Designing a minibinder against a Thiothrix endonuclease domain-containing protein

Target, possibly a single domain of the full protein: MHRDLARNLRKNMTTPEQQLWATLRKRQLDGYRFRRQTPLGRYIADFVCLEARLVIELDGNHHHNQQGYDHERNHWMQQQNFRVLRFWNYEIQRHPETIIQQIRQALHHQS

Starting binder, 76 residues: QEEEEEFEELEFMHTILTIEVFDLVDDDDDEELEEKVKSLLEDLYDLIGSRTITVEEFEERARELVRMVEENKRRQ

Predicted complex (target, then binder):
């Protein structure tokens, strides 16, 4: 029975978070330094470029009763002078080039 | 009223510290230091949230964190 192998392959499957990190890491996107899972106050940013004050948040398929928490999170980060881009996981998978261009525009729109 | 202003000031100071300290942490190659810095920043924010730290105490701990990071880099 090859169930353990199948489980290992599923554990090693690329997630949307890992897919985006592969394009952001090591200053690949126009020389900007991104960090993962970074504490900002009481929140943990999925990705952040501190020098551009840009936070990137990935949402799963739970587009339901979390709007209140997400609004408070975004508001707090904006009060700390961060901009927040929020993407659905399926957007990363289906339209990665569009997502990257939106991130690039946000990084350069700073000034 | 006064307490809310101090809390908000401490939150902003914590954000500034976060930015300053990560500017000192080198690239991805120093993951151990990066994880330690994240943990210390989280611990420090817990003190702000529980109202158990003053501005003066925060500033002292912030200087200690920066010094620790700077010393760690010199040993590299």
């Amino acid at each position: 029975m090859h169930r353990d192998l199948a489980r290992n392959l599923r554990k090693n499957m690329t997630t949307p978070e890992q897919q985006l990190w592969a394009t952001l890491r090591k200053r690949q996107l126009d020389g900007y330094r991104f960090r993962r899972q970074t504490p900002l106050g009481r929140y943990i940013a999925d990705f952040v470029c501190l020098e551009a004050r840009l936070v990137i948040e990935l949402d799963g398929n739970h587009h339901h009763n979390q709007q209140g928490y997400d609004h408070e999170r975004n508001h707090w980060m904006q009060q700390q002078n961060f901009r927040v881009l929020r993407f659905w996981n399926y957007e990363i998978q289906r339209h990665p080039e569009t997502i990257i261009q939106q991130i690039r525009q946000a990084l350069h729109h700073q000034s | 009223q006064e307490e809310e202003e101090e809390f908000e000031e401490l939150e902003f100071m914590h954000t500034i510290l976060t930015i300053e300290v990560f500017d000192l942490v080198d690239d991805d190659d120093d993951e151990e230091l990066e994880e330690k810095v994240k943990s210390l920043l989280e611990d420090l924010y817990d003190l702000i949230g529980s109202r158990t730290i003053t501005v003066e105490e925060f500033e002292e701990r912030a200087r200690e964190l920066v010094r620790m990071v700077e010393e760690n880099k010199r040993r590299q």

The site mixes basic and nonpolar surfaces. The binder's first helix lies against target R35, T38, L50, W76, Q80 and F82. The loop after it meets target R27 and R33, and its second helix follows the target from R35 to R42.

All structures and binding effects here come from computation, not experiment. Each round alters the running best, and its substitutions carry forward only if it becomes the new running best.

1. Q: Binder E11 hydrogen-bonds to and rests against target W76, F12 grazes target Q80 and N81, and E42 lies against target P39. What follows from E to R at position 11, F to L at position 12 and E to D at position 42? A: The combination is predicted to impair binding severely. The binder cannot be placed reliably, and no single substitution can be blamed.

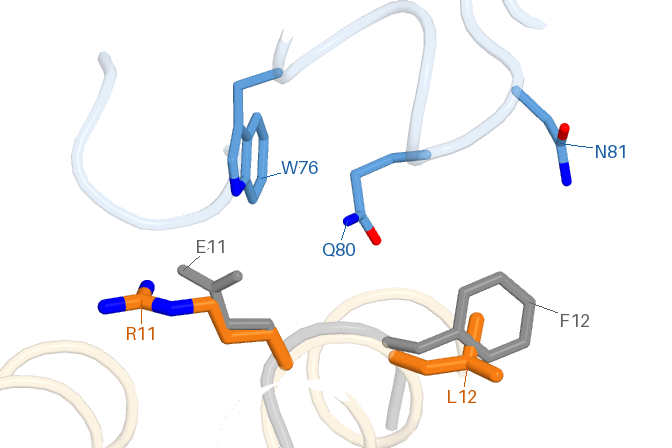
E to R at position 11 and F to L at position 12, overlaid on the earlier pose, with old side chains gray, new ones orange and target W76, Q80 and N81 blue. These views use one predicted model apiece and draw its polar contacts as dashes; the discussion ignores those that don't recur across predictions.

2. Q: In the binder's loop, D28 only brushes target W21 and K26. What does D to K at position 28 do? A: Predicted binding is essentially unchanged. The lysine finds no lasting partner, and the aspartate probably contributes little.

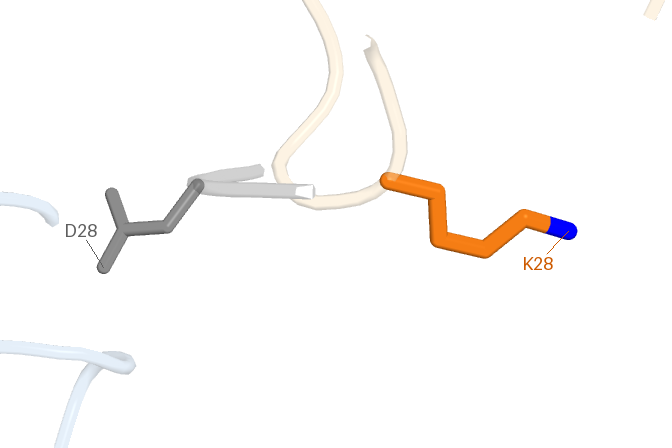
D to K at position 28, with the old binder overlaid on the new pose and no target residue near enough to draw.

3. Q: On the first helix, binder E11 hydrogen-bonds to target W76. How does E to K at position 11 fare alone? A: It is predicted to impair binding greatly, and no dependable pose emerges. Lysine cannot accept a hydrogen bond from the tryptophan ring, and its charge may suit this basic target poorly. Both explanations also fit the arginine in round 1.

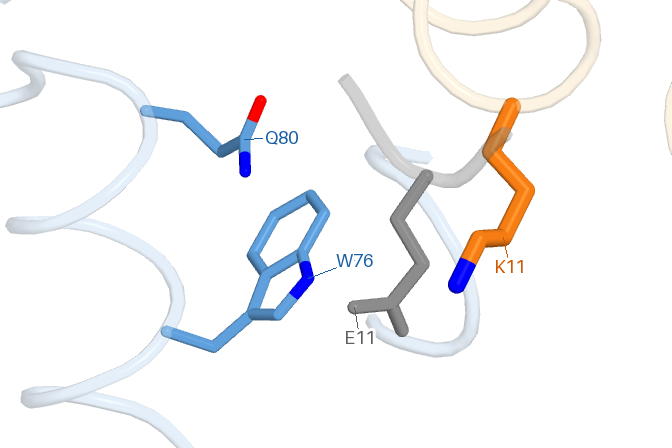
E to K at position 11, with target W76 and Q80.

4. Q: Binder F22, on the first helix, sits against target R35, T38 and L50, its backbone hydrogen-bonded to R35. What about F to L at position 22? A: Leucine is predicted to improve binding and enters the running best. It keeps the R35 and L50 contacts but leaves T38. Binder I19 now reaches target L50, and binder D26 and E34 gain salt bridges to target R27 and R33 respectively, while binder D27 loses its bridge to R33. The smaller side chain may let its neighbors settle closer.

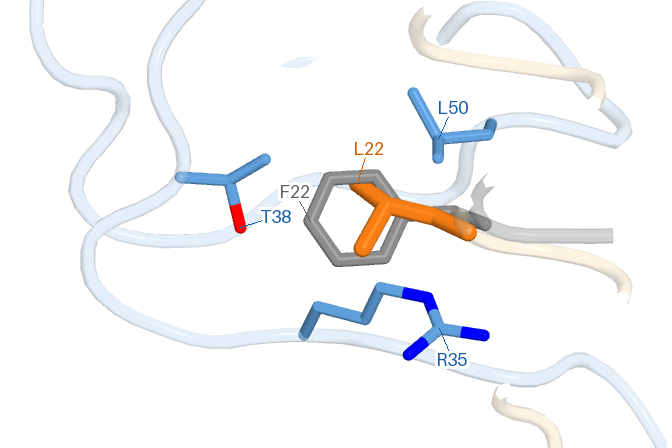
F to L at position 22, with target R35, T38 and L50.

5. Q: Binder L22 nestles against target R35 and L50. What happens with L to E at position 22? A: This is predicted to impair binding sharply, leaving the pose uncertain. Despite the nearby arginine, the spot seems to need a nonpolar side chain, since burying a carboxylate against leucine is costly.

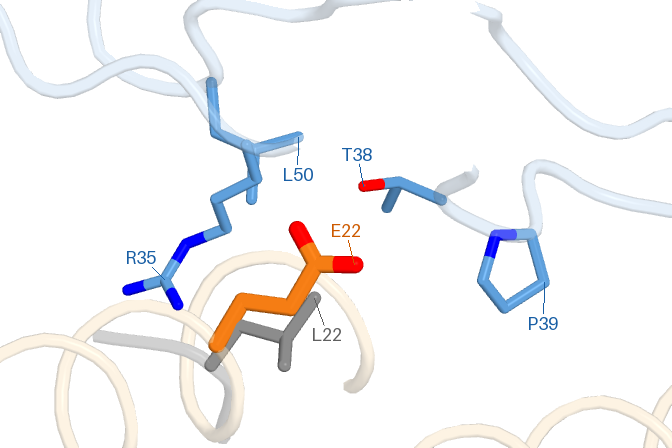
L to E at position 22, overlaid on the earlier pose, with target R35, T38, P39 and L50.

6. Q: Binder E11 meets target W76, L22 meets target R35 and L50, and D26 pairs with target R27. What comes of E to V at position 11, L to F at position 22 and D to E at position 26? A: Together they are predicted to impair binding severely, with no trustworthy placement. Valine cannot make glutamate's hydrogen bond and phenylalanine undoes round 4, but this round cannot separate the effects.

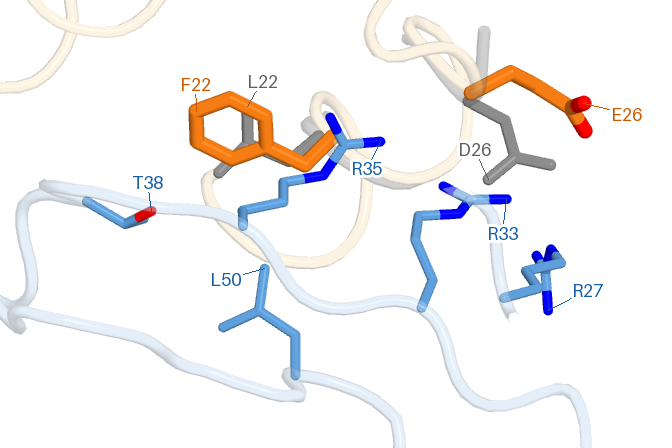
L to F at position 22 and D to E at position 26, with target R27, R33, R35 and L50.

7. Q: Binder T18, on the first helix, only skims target P39, L40 and L50. What is the effect of T to S at position 18? A: Serine is predicted to impair binding greatly, and the binder has no reliable pose. Such faint contacts do not explain the loss, though threonine's methyl group may help seat the helix.

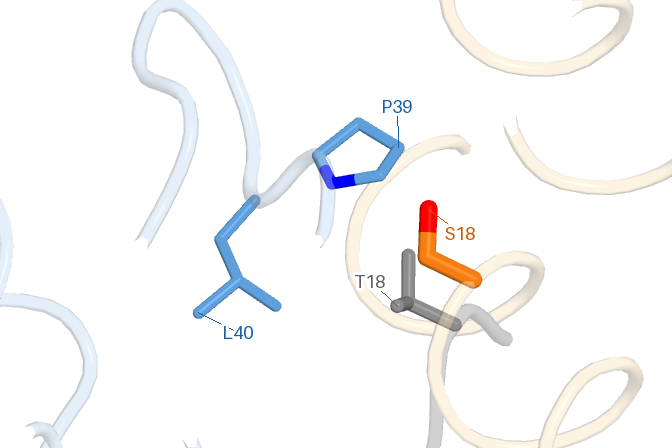
T to S at position 18, with target P39 and L40.

8. Q: In the loop, binder D26 forms a salt bridge with target R27. How does D to E at position 26 fare alone? A: The substitution is predicted to impair binding. The bridge disappears, and the glutamate merely grazes target R33. With charge conserved, the extra length probably fits this loop arrangement less well.

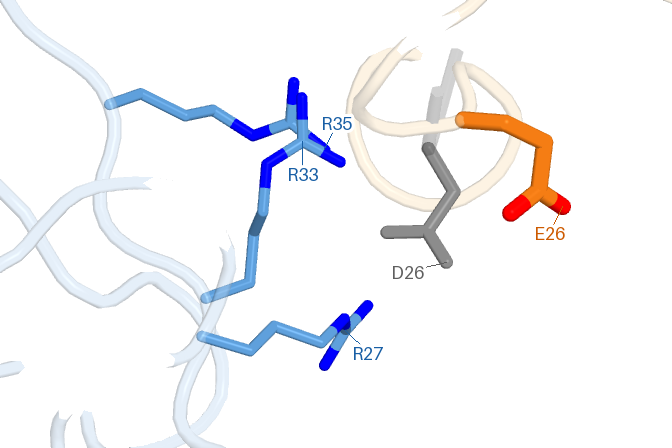
D to E at position 26, with target R27, R33 and R35.

9. Q: Binder I16, on the first helix, makes only glancing contact with target R53. What does I to E at position 16 do? A: It is predicted to improve binding and joins the running best. The glutamate forms a salt bridge with R53, apparently using a charge that isoleucine cannot engage.

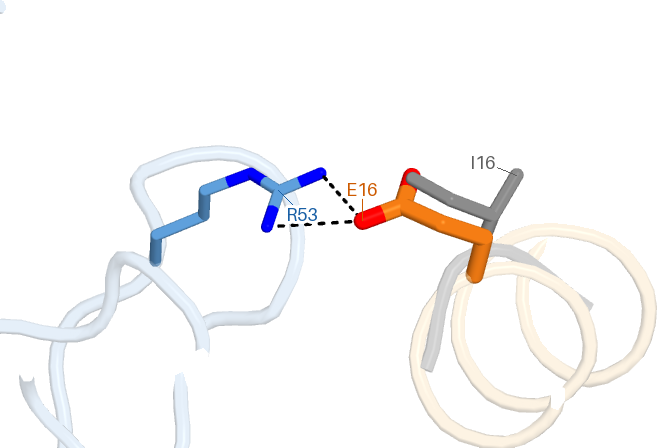
I to E at position 16, with target R53.

10. Q: Binder I19 lies against target L50 and F82, L22 meets target R35 and L50, and second-helix E35 pairs with target R10. What follows from I to T at position 19, L to I at position 22 and E to N at position 35? A: The set is predicted to impair binding severely. Binder T19 keeps L50 but loses F82, N35 has no lasting partner, and I22 retains leucine's contacts. New links from binder D23 to target R35 and binder K38 to the target Q37 backbone do not compensate. The lost nonpolar contact and lost salt bridge are both plausible causes.

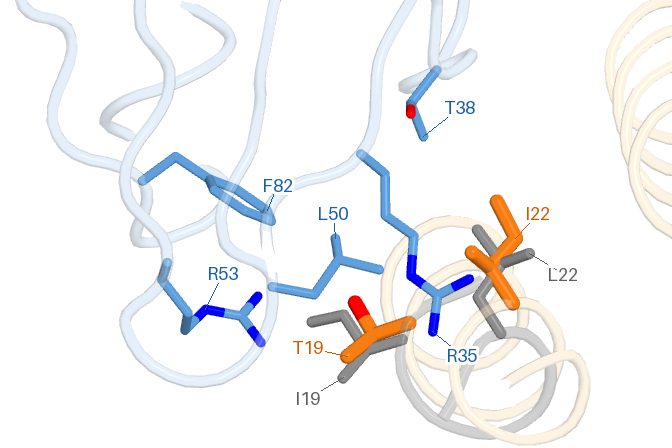
L to I at position 22 and I to T at position 19, with target R35, L50 and F82.

11. Q: In the running best, loop residues D26, D27 and D28 only brush target R33, and D28 also skims target K26. What about D to E at positions 26, 27 and 28? A: Predicted binding holds level, so the aspartates stay. Binder E27 leans on K26 and R33 and pairs with the latter, E26 still brushes R33, and E28 has no stable contact. Unlike in round 8, position 26 has no salt bridge to lose, which may explain the tolerance.

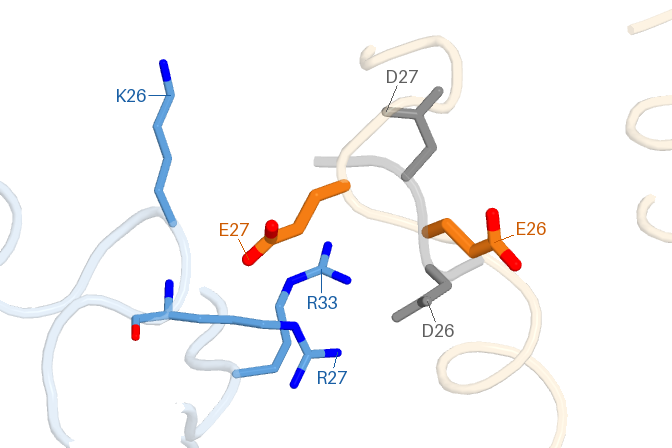
D to E at positions 26 and 27, with target K26, R27 and R33.

12. Q: On the second helix, binder K38 hydrogen-bonds to the target R36 backbone and rests on target P39. What happens with K to E at position 38? A: The reversal is predicted to impair binding. Glutamate keeps P39 and pairs with target R10, but the backbone bond goes, as does the close fit of binder E11 and E42 against target W76 and P39. Lysine's ability to donate that bond probably outweighs an extra salt bridge.

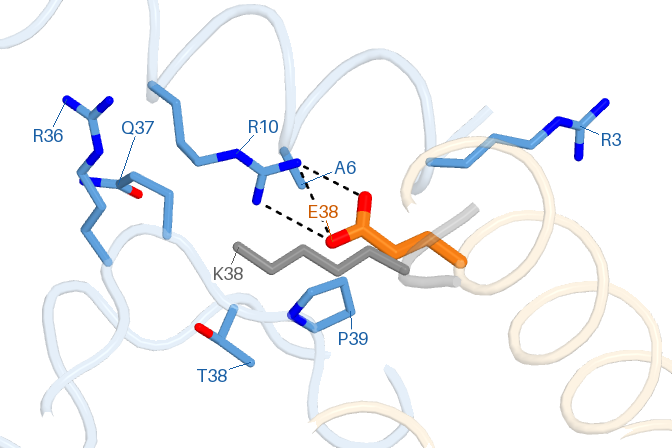
K to E at position 38, with target R10, R36 and P39.

13. Q: Binder D28 grazes target K26 and R33, while on the second helix Y45 covers target G41 and R42 and G49 has no lasting contact. What comes of D to E at position 28, Y to W at position 45 and G to E at position 49? A: They are predicted to improve binding, and all enter the running best. Binder E28 lies along K26 and R33, bonding to the K26 backbone and pairing with R33. W45 keeps tyrosine's contacts, and E49 forms a salt bridge with R42. Binder D29 pairs with K26 and the V25 backbone bonds to R33, although binder E11 fits less closely against target W76. Better charge pairing is a likely reason, but no substitution earns the credit alone.

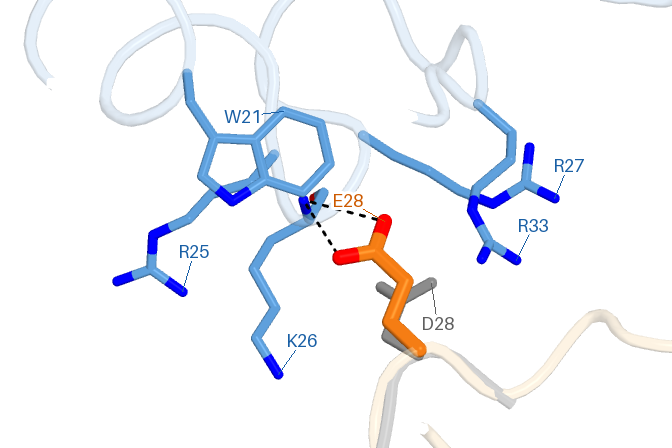
D to E at position 28, with target K26, R27 and R33.

14. Q: Binder S39, on the second helix, scarcely reaches target R3 and R7. What does S to N at position 39 do? A: It makes little difference to predicted binding, and serine stays. Asparagine only skims target R10, while binder T15 gains contact with target F82. Position 39 seems peripheral.

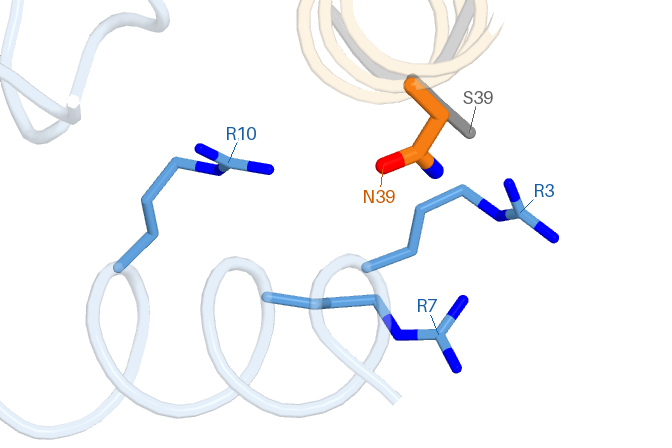
S to N at position 39, with target R3, R7 and R10.

15. Q: Binder T15 hydrogen-bonds to and rests against target Q80, D27 brushes target R33, and E49 pairs with target R42. What follows from T to S at position 15, D to Y at position 27 and E to F at position 49? A: These are predicted to impair binding greatly. Binder S15 and F49 hardly reach their former partners. Y27 leans on R33, which loses its contacts with binder E28 and the D26 backbone. Losing polar links across the interface probably matters, though each substitution's share is unknown.

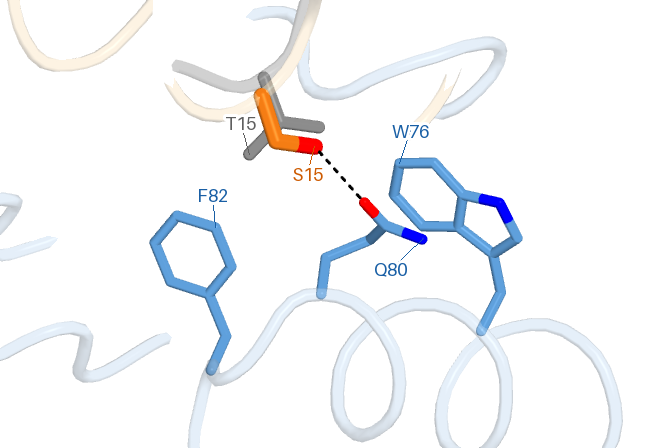
T to S at position 15, with target W76, Q80 and F82.

16. Q: Binder E28 bonds to the target K26 backbone and pairs with target R33. What is the effect of E to R at position 28? A: Arginine is predicted to impair binding. It holds no stable contact, probably because these basic residues repel it, and a new hydrogen bond from binder S39 to target R7 does not make up the loss.

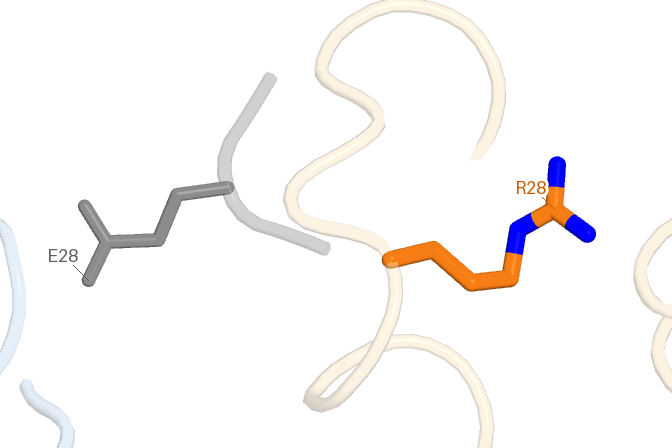
E to R at position 28, with the old binder overlaid on the new pose and no target residue near enough to draw.

The best design overall comes from round 13: QEEEEEFEELEFMHTELTIEVLDLVDDEDDEELEEKVKSLLEDLWDLIESRTITVEEFEERARELVRMVEENKRRQ

It carries L22, E16, E28, W45 and E49, has a confidently modelled interface, and is predicted to bind far better than the starting binder.

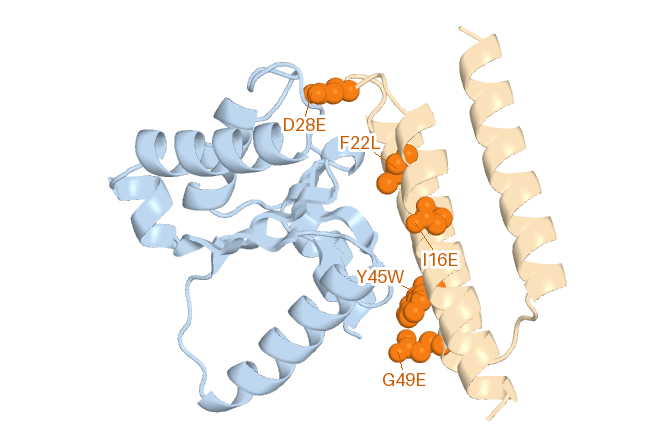
The final complex, with the target pale blue, the binder pale orange and side chains that differ from the start as orange spheres.

The predictions favor a nonpolar center surrounded by well-placed acids. At the center, binder I19 and L22 cover target L50, F82 and R35, with leucine preferred over phenylalanine or glutamate at position 22. Around them, binder E16, E28, E34, E35 and E49 pair with target arginines, and an aromatic residue at position 45 covers target G41 and R42. Binder E11, T15 and K38 supply hydrogen bonds to target W76, Q80 and the R36 backbone, and threonine is favored over serine at position 18 despite its faint contacts. The predictions argue against a positive charge in place of E11 or E28, an acid at position 22 or 38, and assuming that a conservative substitution is harmless.